# Nanobody replacements against a putative TusB/DsrH protein

The target is the putative sulphur relay protein TusB/DsrH from Vibrio tapetis.

Target sequence: MLHIIKTIAGLNDAMQYSNESDEFILVEAAIYAANAGHKDFKLIHVAPERVFLLSADIDARGLNEFVDVRFEVVDFSGWVTLTERHSQTMTWD

Starting nanobody, numbered sequentially along the chain: QVQLVETGGGLVQPGGSLRLSCTASGFTVSTNDMTWYRQAPGKQRELVAVISTANDFINYTDSVRGRFTISRDNTKNMVYLQMNSLKPEDTAVYYCNVWRSDSWGQGTQVTVSS

Co-folded model of the target and the binder:
Amino acid sequence: MLHIIKTIAGLNDAMQYSNESDEFILVEAAIYAANAGHKDFKLIHVAPERVFLLSADIDARGLNEFVDVRFEVVDFSGWVTLTERHSQTMTWD
Amino acid sequence: QVQLVETGGGLVQPGGSLRLSCTASGFTVSTNDMTWYRQAPGKQRELVAVISTANDFINYTDSVRGRFTISRDNTKNMVYLQMNSLKPEDTAVYYCNVWRSDSWGQGTQVTVSS
Repeated sequence: MLHIIKTIAGLNDAMQYSNESDEFILVEAAIYAANAGHKDFKLIHVAPERVFLLSADIDARGLNEFVDVRFEVVDFSGWVTLTERHSQTMTWD
Repeated sequence: QVQLVETGGGLVQPGGSLRLSCTASGFTVSTNDMTWYRQAPGKQRELVAVISTANDFINYTDSVRGRFTISRDNTKNMVYLQMNSLKPEDTAVYYCNVWRSDSWGQGTQVTVSS
């Protein structure tokens, strides 16, 4: 399953209900948690290769130099590719 | 022992509705996270909906959001899945469960076909 996470509250919930094969894309306000200096960075306790960041939301918030480099950054085309490799998606807001 | 009995499945036309019921025994629905899963022929069982007691929180897979509604009746120890605007891709055996349990019921068959 691909978890589409729009908020930090949604990040906490998605981590609780995920399985080992699940992947995560952080979008909108959830992108702030990808900064290692953010208090909610600790919510991301899965392997970093399972977590993806939407470049548009990083750019919109000026976070390019603050997000942890271990997370893969994807554009909208990359988001489509992530969606296609999973049988279903679940959005958390 | 945890036991789960799913009922309410059937054959419906596209756009139709069904209400699935889950009777739970061996545990209390009100104090556990409850889920609905489905399994189409030749596919793995997939999560459809979750209802959490701890957070008063409900979520769905995006393919069913706005069409399906999970609910529970704590006095009857039951969980429901109201399925509206059914599509052929919703054809599957539907299972309820408590989150992370390996104990499965027989499920209930839902078939959406003209």

Every structure and outcome here is computed, and none comes from a binding experiment.

## D33I and N59T

In the starting design, which is the first baseline, the binder's Asp33 (CDR1) hydrogen-bonds to and rests against target Tyr17. Its Asn59 (CDR2) touches target Met90 and Trp92 and hydrogen-bonds to the Thr91 backbone.

Replacing both gives a large predicted loss. No reliable binding pose emerges, and the two effects cannot be separated.

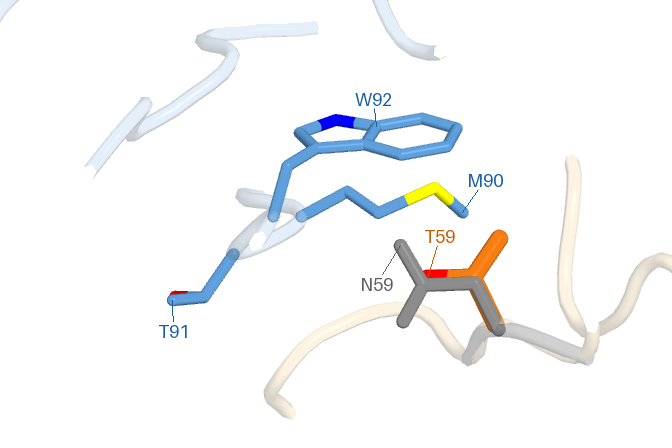
N59T, laid onto the baseline's pose near target Met90, Thr91 and Trp92, with the old side chain gray, the new orange and target residues blue. Here and below, any dashes link polar atoms that lie close in one sampled model; some don't hold up in repeat predictions, and the text doesn't count them.

## D33F

Here Asp33, the partner of target Tyr17, is replaced alone. The variant ranks far worse, again without a dependable pose. Phenylalanine cannot keep the hydrogen bond and may be too bulky.

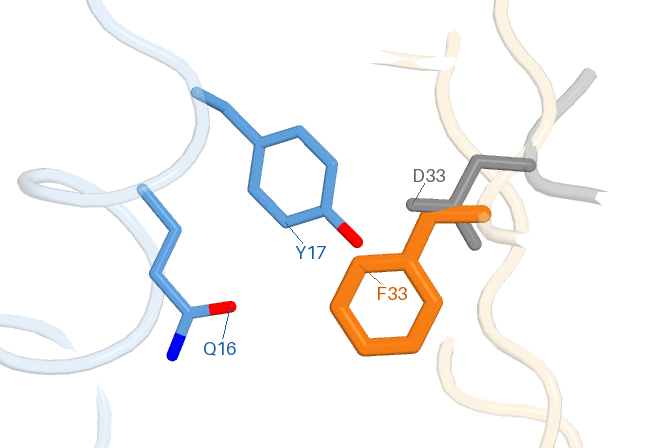
D33F beside target Gln16 and Tyr17.

## D56N

The binder's Asp56, in CDR2, has no lasting contact with the target. Asparagine brings a predicted gain, and this variant becomes the baseline.

Asn56 makes no lasting contact either, so the contacts offer no explanation. Removing a negative charge might help near an acidic target.

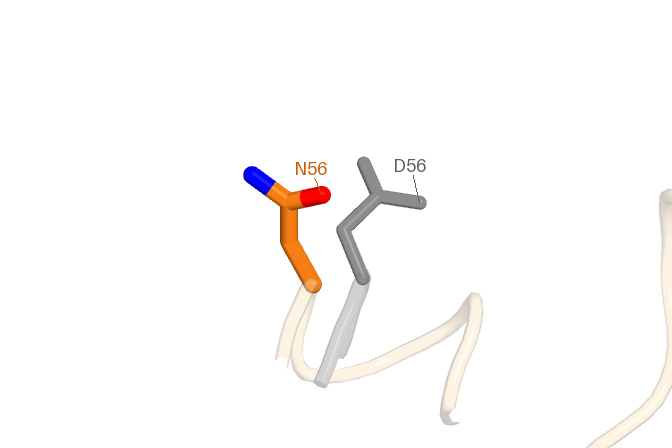
D56N, with no target residue close enough to draw.

## N55F

Next door, Asn55 hydrogen-bonds to target Asp13 and Gln16. This replacement is expected to reduce affinity and is dropped. Phenylalanine only grazes Asp13, so the cost probably lies in the lost hydrogen bonds.

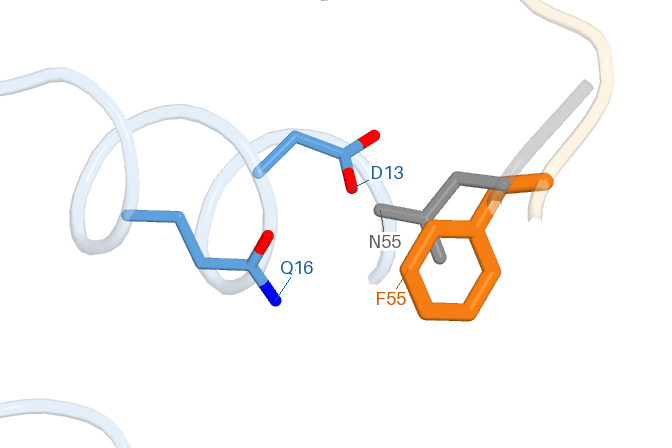
N55F near target Asp13 and Gln16.

## D33N

Asp33, hydrogen-bonded to target Tyr17, becomes its uncharged counterpart. The variant ranks worse than the baseline.

Asn33 still bonds to Tyr17 and lies against it, but the binder's Asn55 loses its bond to target Asp13. A carboxylate may be the stronger acceptor for tyrosine's hydroxyl, so charge as well as size could matter here.

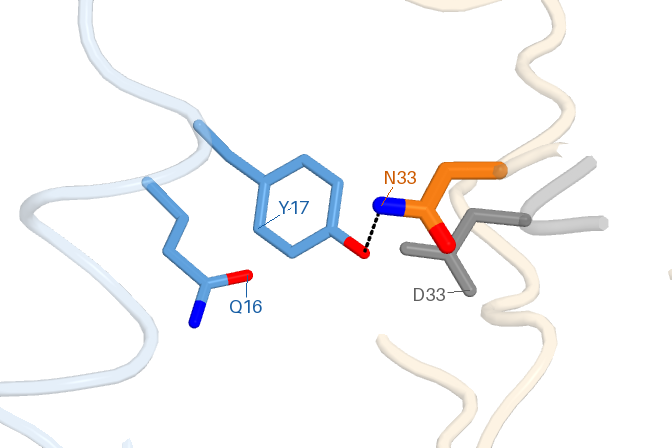
D33N beside target Gln16 and Tyr17.

## S52I and F57R

In the baseline's CDR2, Ser52 only brushes target Tyr17, while Phe57 lies against Asp13, Tyr17 and Trp92. Together the replacements are expected to enhance affinity, and both are carried forward.

Ile52 now touches all three target residues, and Arg57 forms a salt bridge with Asp13. Isoleucine seems to take over the packing while arginine supplies a complementary charge, although neither can be credited alone.

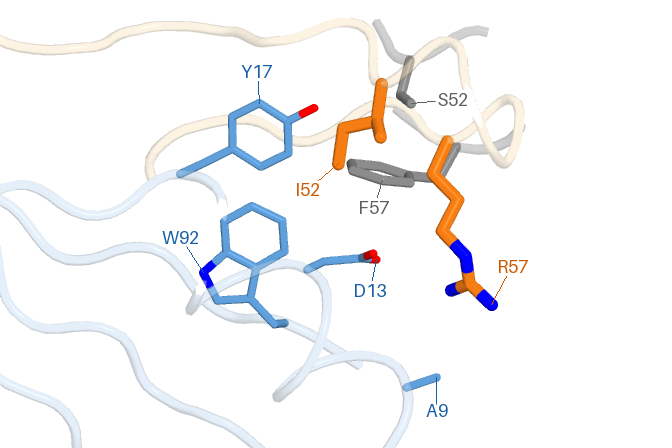
S52I and F57R among target Ala9, Asp13, Tyr17 and Trp92.

## N59R

Asn59 contacts target Met90 and Trp92 and the backbone of Thr91. With arginine, the result is a predicted loss.

Arg59 keeps Trp92 and makes a salt bridge with target Asp93, but gives up Met90 and Thr91. New framework contacts appear, while binder residues Ile52, Asn55 and Arg65 each lose an interaction. The long side chain probably shifts the fit at a cost the salt bridge cannot repay.

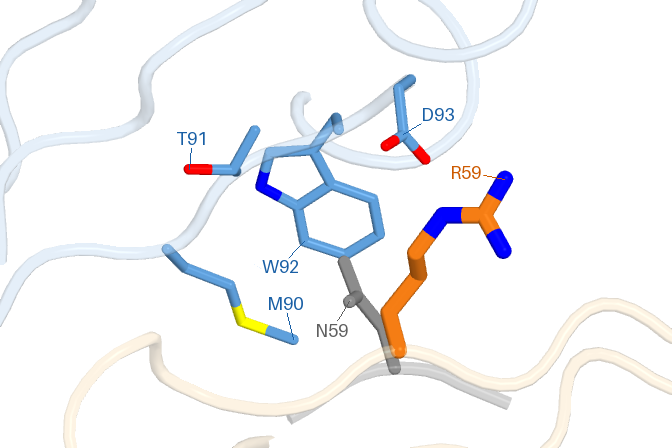
N59R beside target Met90, Thr91, Trp92 and Asp93.

## W99Y

Trp99, in CDR3, leans on target Tyr17 and hydrogen-bonds to the Gln16 backbone. The tyrosine variant ranks better and becomes the baseline.

Tyr99 touches both residues without that bond. The binder's Thr35 and Leu47 now reach target Tyr17, and Val50 reaches Trp92, though Ile52 loses it. A smaller ring may let the surfaces settle closer.

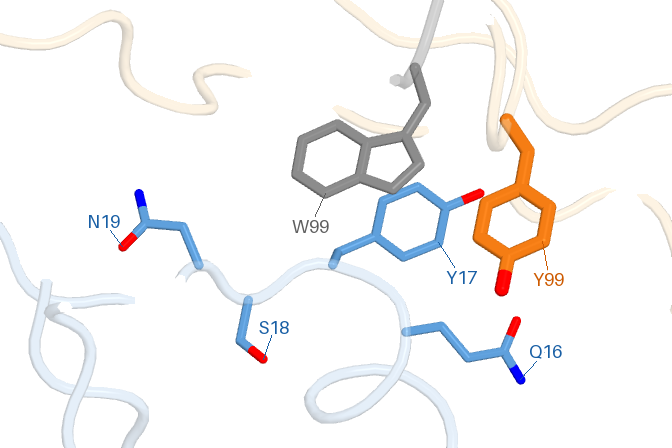
W99Y near target Gln16, Tyr17, Ser18 and Asn19.

## V50S

Val50, in CDR2, sits against target Tyr17 and Trp92. Serine is expected to reduce affinity sharply, and it leaves no trustworthy pose. A small polar group likely fills the space beside these aromatic rings poorly.

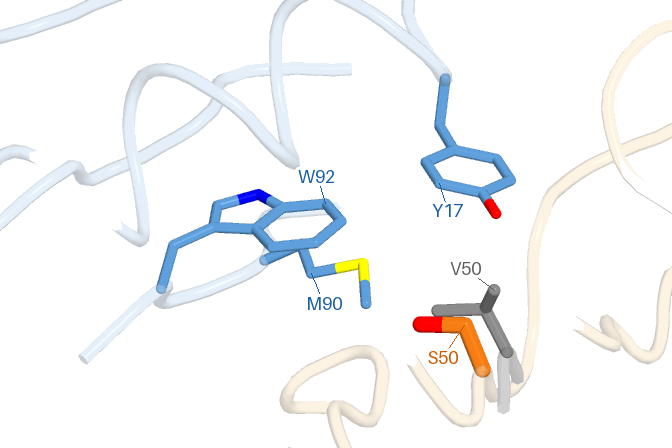
V50S near target Tyr17, Met90 and Trp92.

## I52W and Y99R

Ile52 contacts target Asp13 and Tyr17, and Tyr99 contacts Gln16 and Tyr17. This double variant ranks worse.

Trp52 adds a contact with Gln16, but Arg99 hardly reaches Tyr17. The binder's Val50 loses target Trp92, and Asn59 loses Met90 and Thr91. Extra bulk at 52, the missing ring at 99, or both could be responsible.

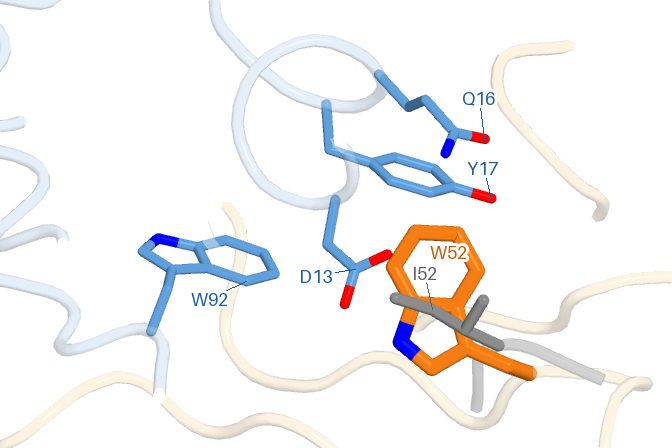
I52W among target Asp13, Gln16, Tyr17 and Trp92.

## V50P

Val50, which bridges target Tyr17 and Trp92, becomes proline. A predicted loss follows.

Pro50 touches only Tyr17, and the binder's Thr35 loses its contact with that ring. Proline probably lacks the reach for Trp92 and may distort the local backbone.

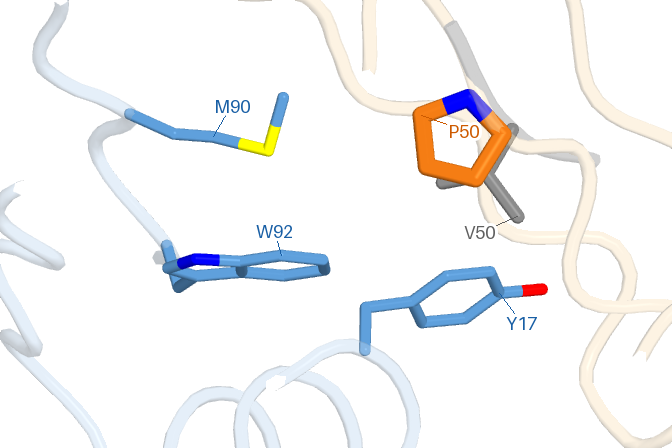
V50P near target Tyr17, Met90 and Trp92.

## N59Q

Glutamine adds a methylene group to Asn59, the partner of target Met90, Thr91 and Trp92. The variant ranks below the baseline.

Gln59 retains Trp92 and hydrogen-bonds to target Asp93, but loses Met90 and Thr91, while the binder's Leu47 loses Tyr17. As with arginine, a longer side chain appears to overshoot the backbone that asparagine meets.

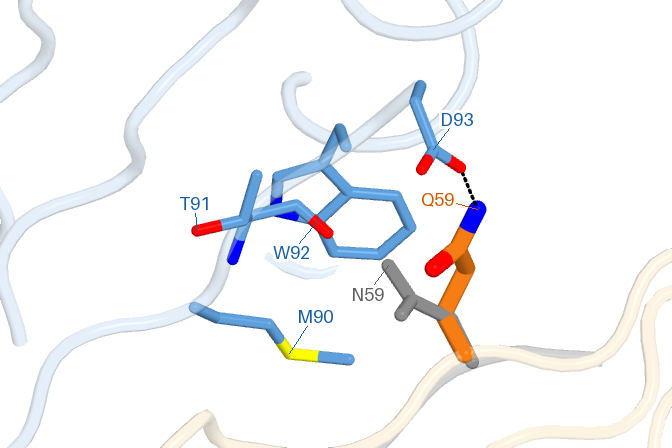
N59Q beside target Met90, Thr91, Trp92 and Asp93.

## R57P and Y99W

Arg57 holds the salt bridge to target Asp13, and Tyr99 rests against Gln16 and Tyr17. Changing both produces a large predicted loss.

Pro57 makes no persistent contact. Trp99 touches the same residues as tyrosine, but the contacts that binder Thr35, Leu47 and Val50 gained with W99Y disappear. Both the lost salt bridge and the larger ring plausibly contribute.

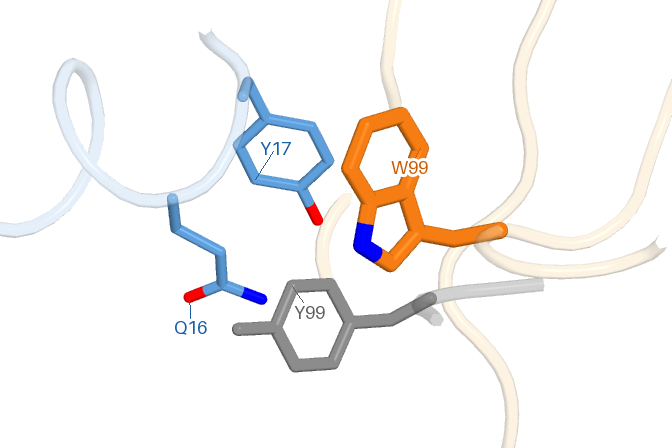
Y99W beside target Gln16 and Tyr17.

## V50M

Val50, against target Tyr17 and Trp92, now becomes a longer nonpolar residue. Methionine is expected to enhance affinity and joins the baseline.

Met50 keeps both contacts while its neighbours rearrange. Binder Ile52 regains target Trp92, Leu47 trades Tyr17 for Met1, and Thr35 loses Tyr17. Tyr99 exchanges its Gln16 contact for a hydrogen bond to the Ser18 backbone. Flexible methionine probably fills the space beside the two rings better than valine, proline or serine.

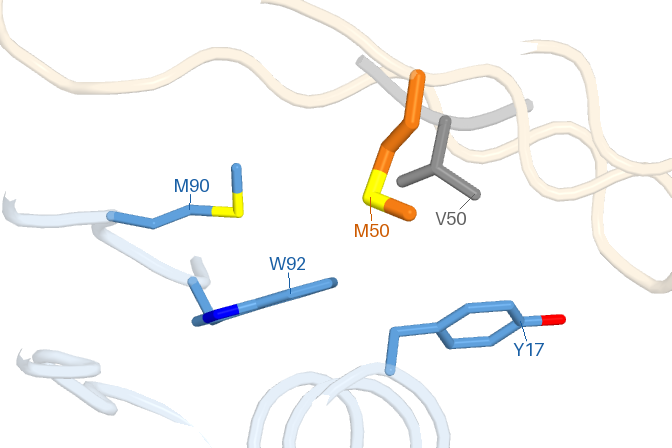
V50M near target Tyr17, Met90 and Trp92.

## Y99R

Tyr99, lying against target Tyr17 and bonded to the Ser18 backbone, is replaced on its own. Arginine ranks worse.

Arg99 makes only glancing contact with Tyr17. The binder's Arg100 picks up target Tyr17 and Asn19, but Leu47 loses Met1 and Ile52 loses Trp92. An aromatic ring seems the better partner for Tyr17.

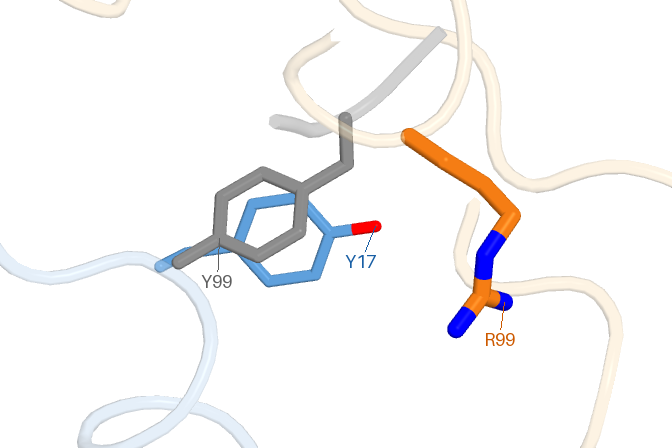
Y99R beside target Tyr17, with the old binder laid onto the new pose.

## Y99F

Phenylalanine removes only the hydroxyl of Tyr99, which contacts target Tyr17 and Ser18. Predicted affinity is essentially unchanged, and the baseline keeps tyrosine.

Phe99 stays against Tyr17 without the Ser18 hydrogen bond, suggesting that the ring matters more than its hydroxyl.

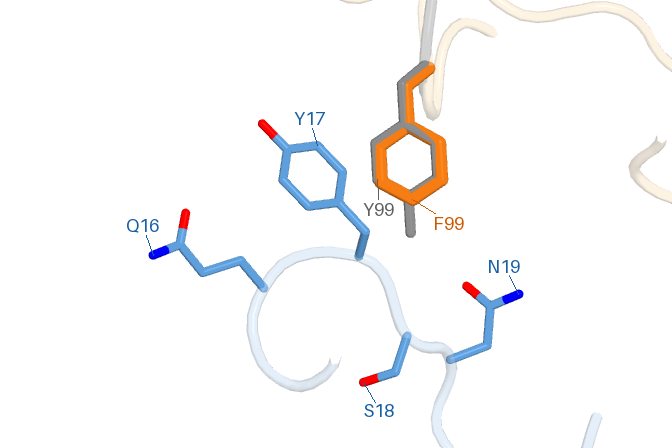
Y99F near target Gln16, Tyr17, Ser18 and Asn19.

## The final design

The best design carries V50M, S52I, D56N, F57R and W99Y. It ranks far better than the start, and its interface is predicted with confidence.

Final sequence: QVQLVETGGGLVQPGGSLRLSCTASGFTVSTNDMTWYRQAPGKQRELVAMIITANNRINYTDSVRGRFTISRDNTKNMVYLQMNSLKPEDTAVYYCNVYRSDSWGQGTQVTVSS

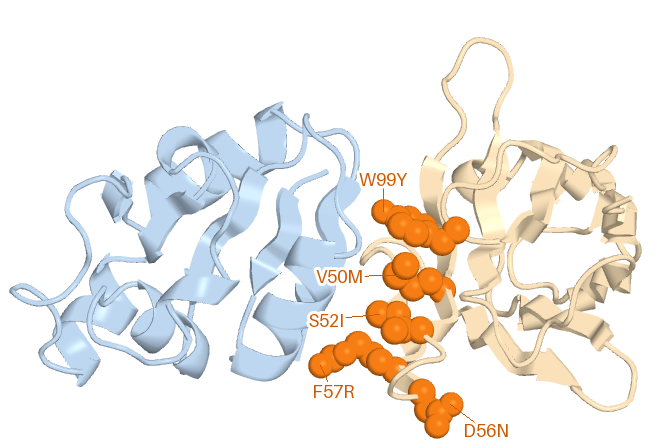
The final complex, with the target pale blue, the binder pale orange and the changed side chains as orange spheres.

## What this target wants from a binder

The predictions favor nonpolar packing around target Tyr17 and Trp92, with methionine at binder position 50 and tyrosine or phenylalanine at 99. Isoleucine at 52 and arginine at 57 are favored as a pair, with arginine meeting target Asp13.

Short polar side chains are preferred around this core: Asp33 for target Tyr17, Asn55 for Asp13 and Asn59 for the Thr91 backbone. Asparagine also outranks aspartate at 56, without a steady contact.

The binder's framework residues Glu46, Leu47, Thr61, Asp62, Ser63 and Arg65 line the target strand from Gln88 to Thr91, and Arg100 bonds to the Ser18 backbone. These positions are untested, so their preferences remain unknown.

The predictions argue against phenylalanine or asparagine at binder position 33, serine or proline at 50, phenylalanine at 55, longer side chains at 59, and arginine or tryptophan at 99.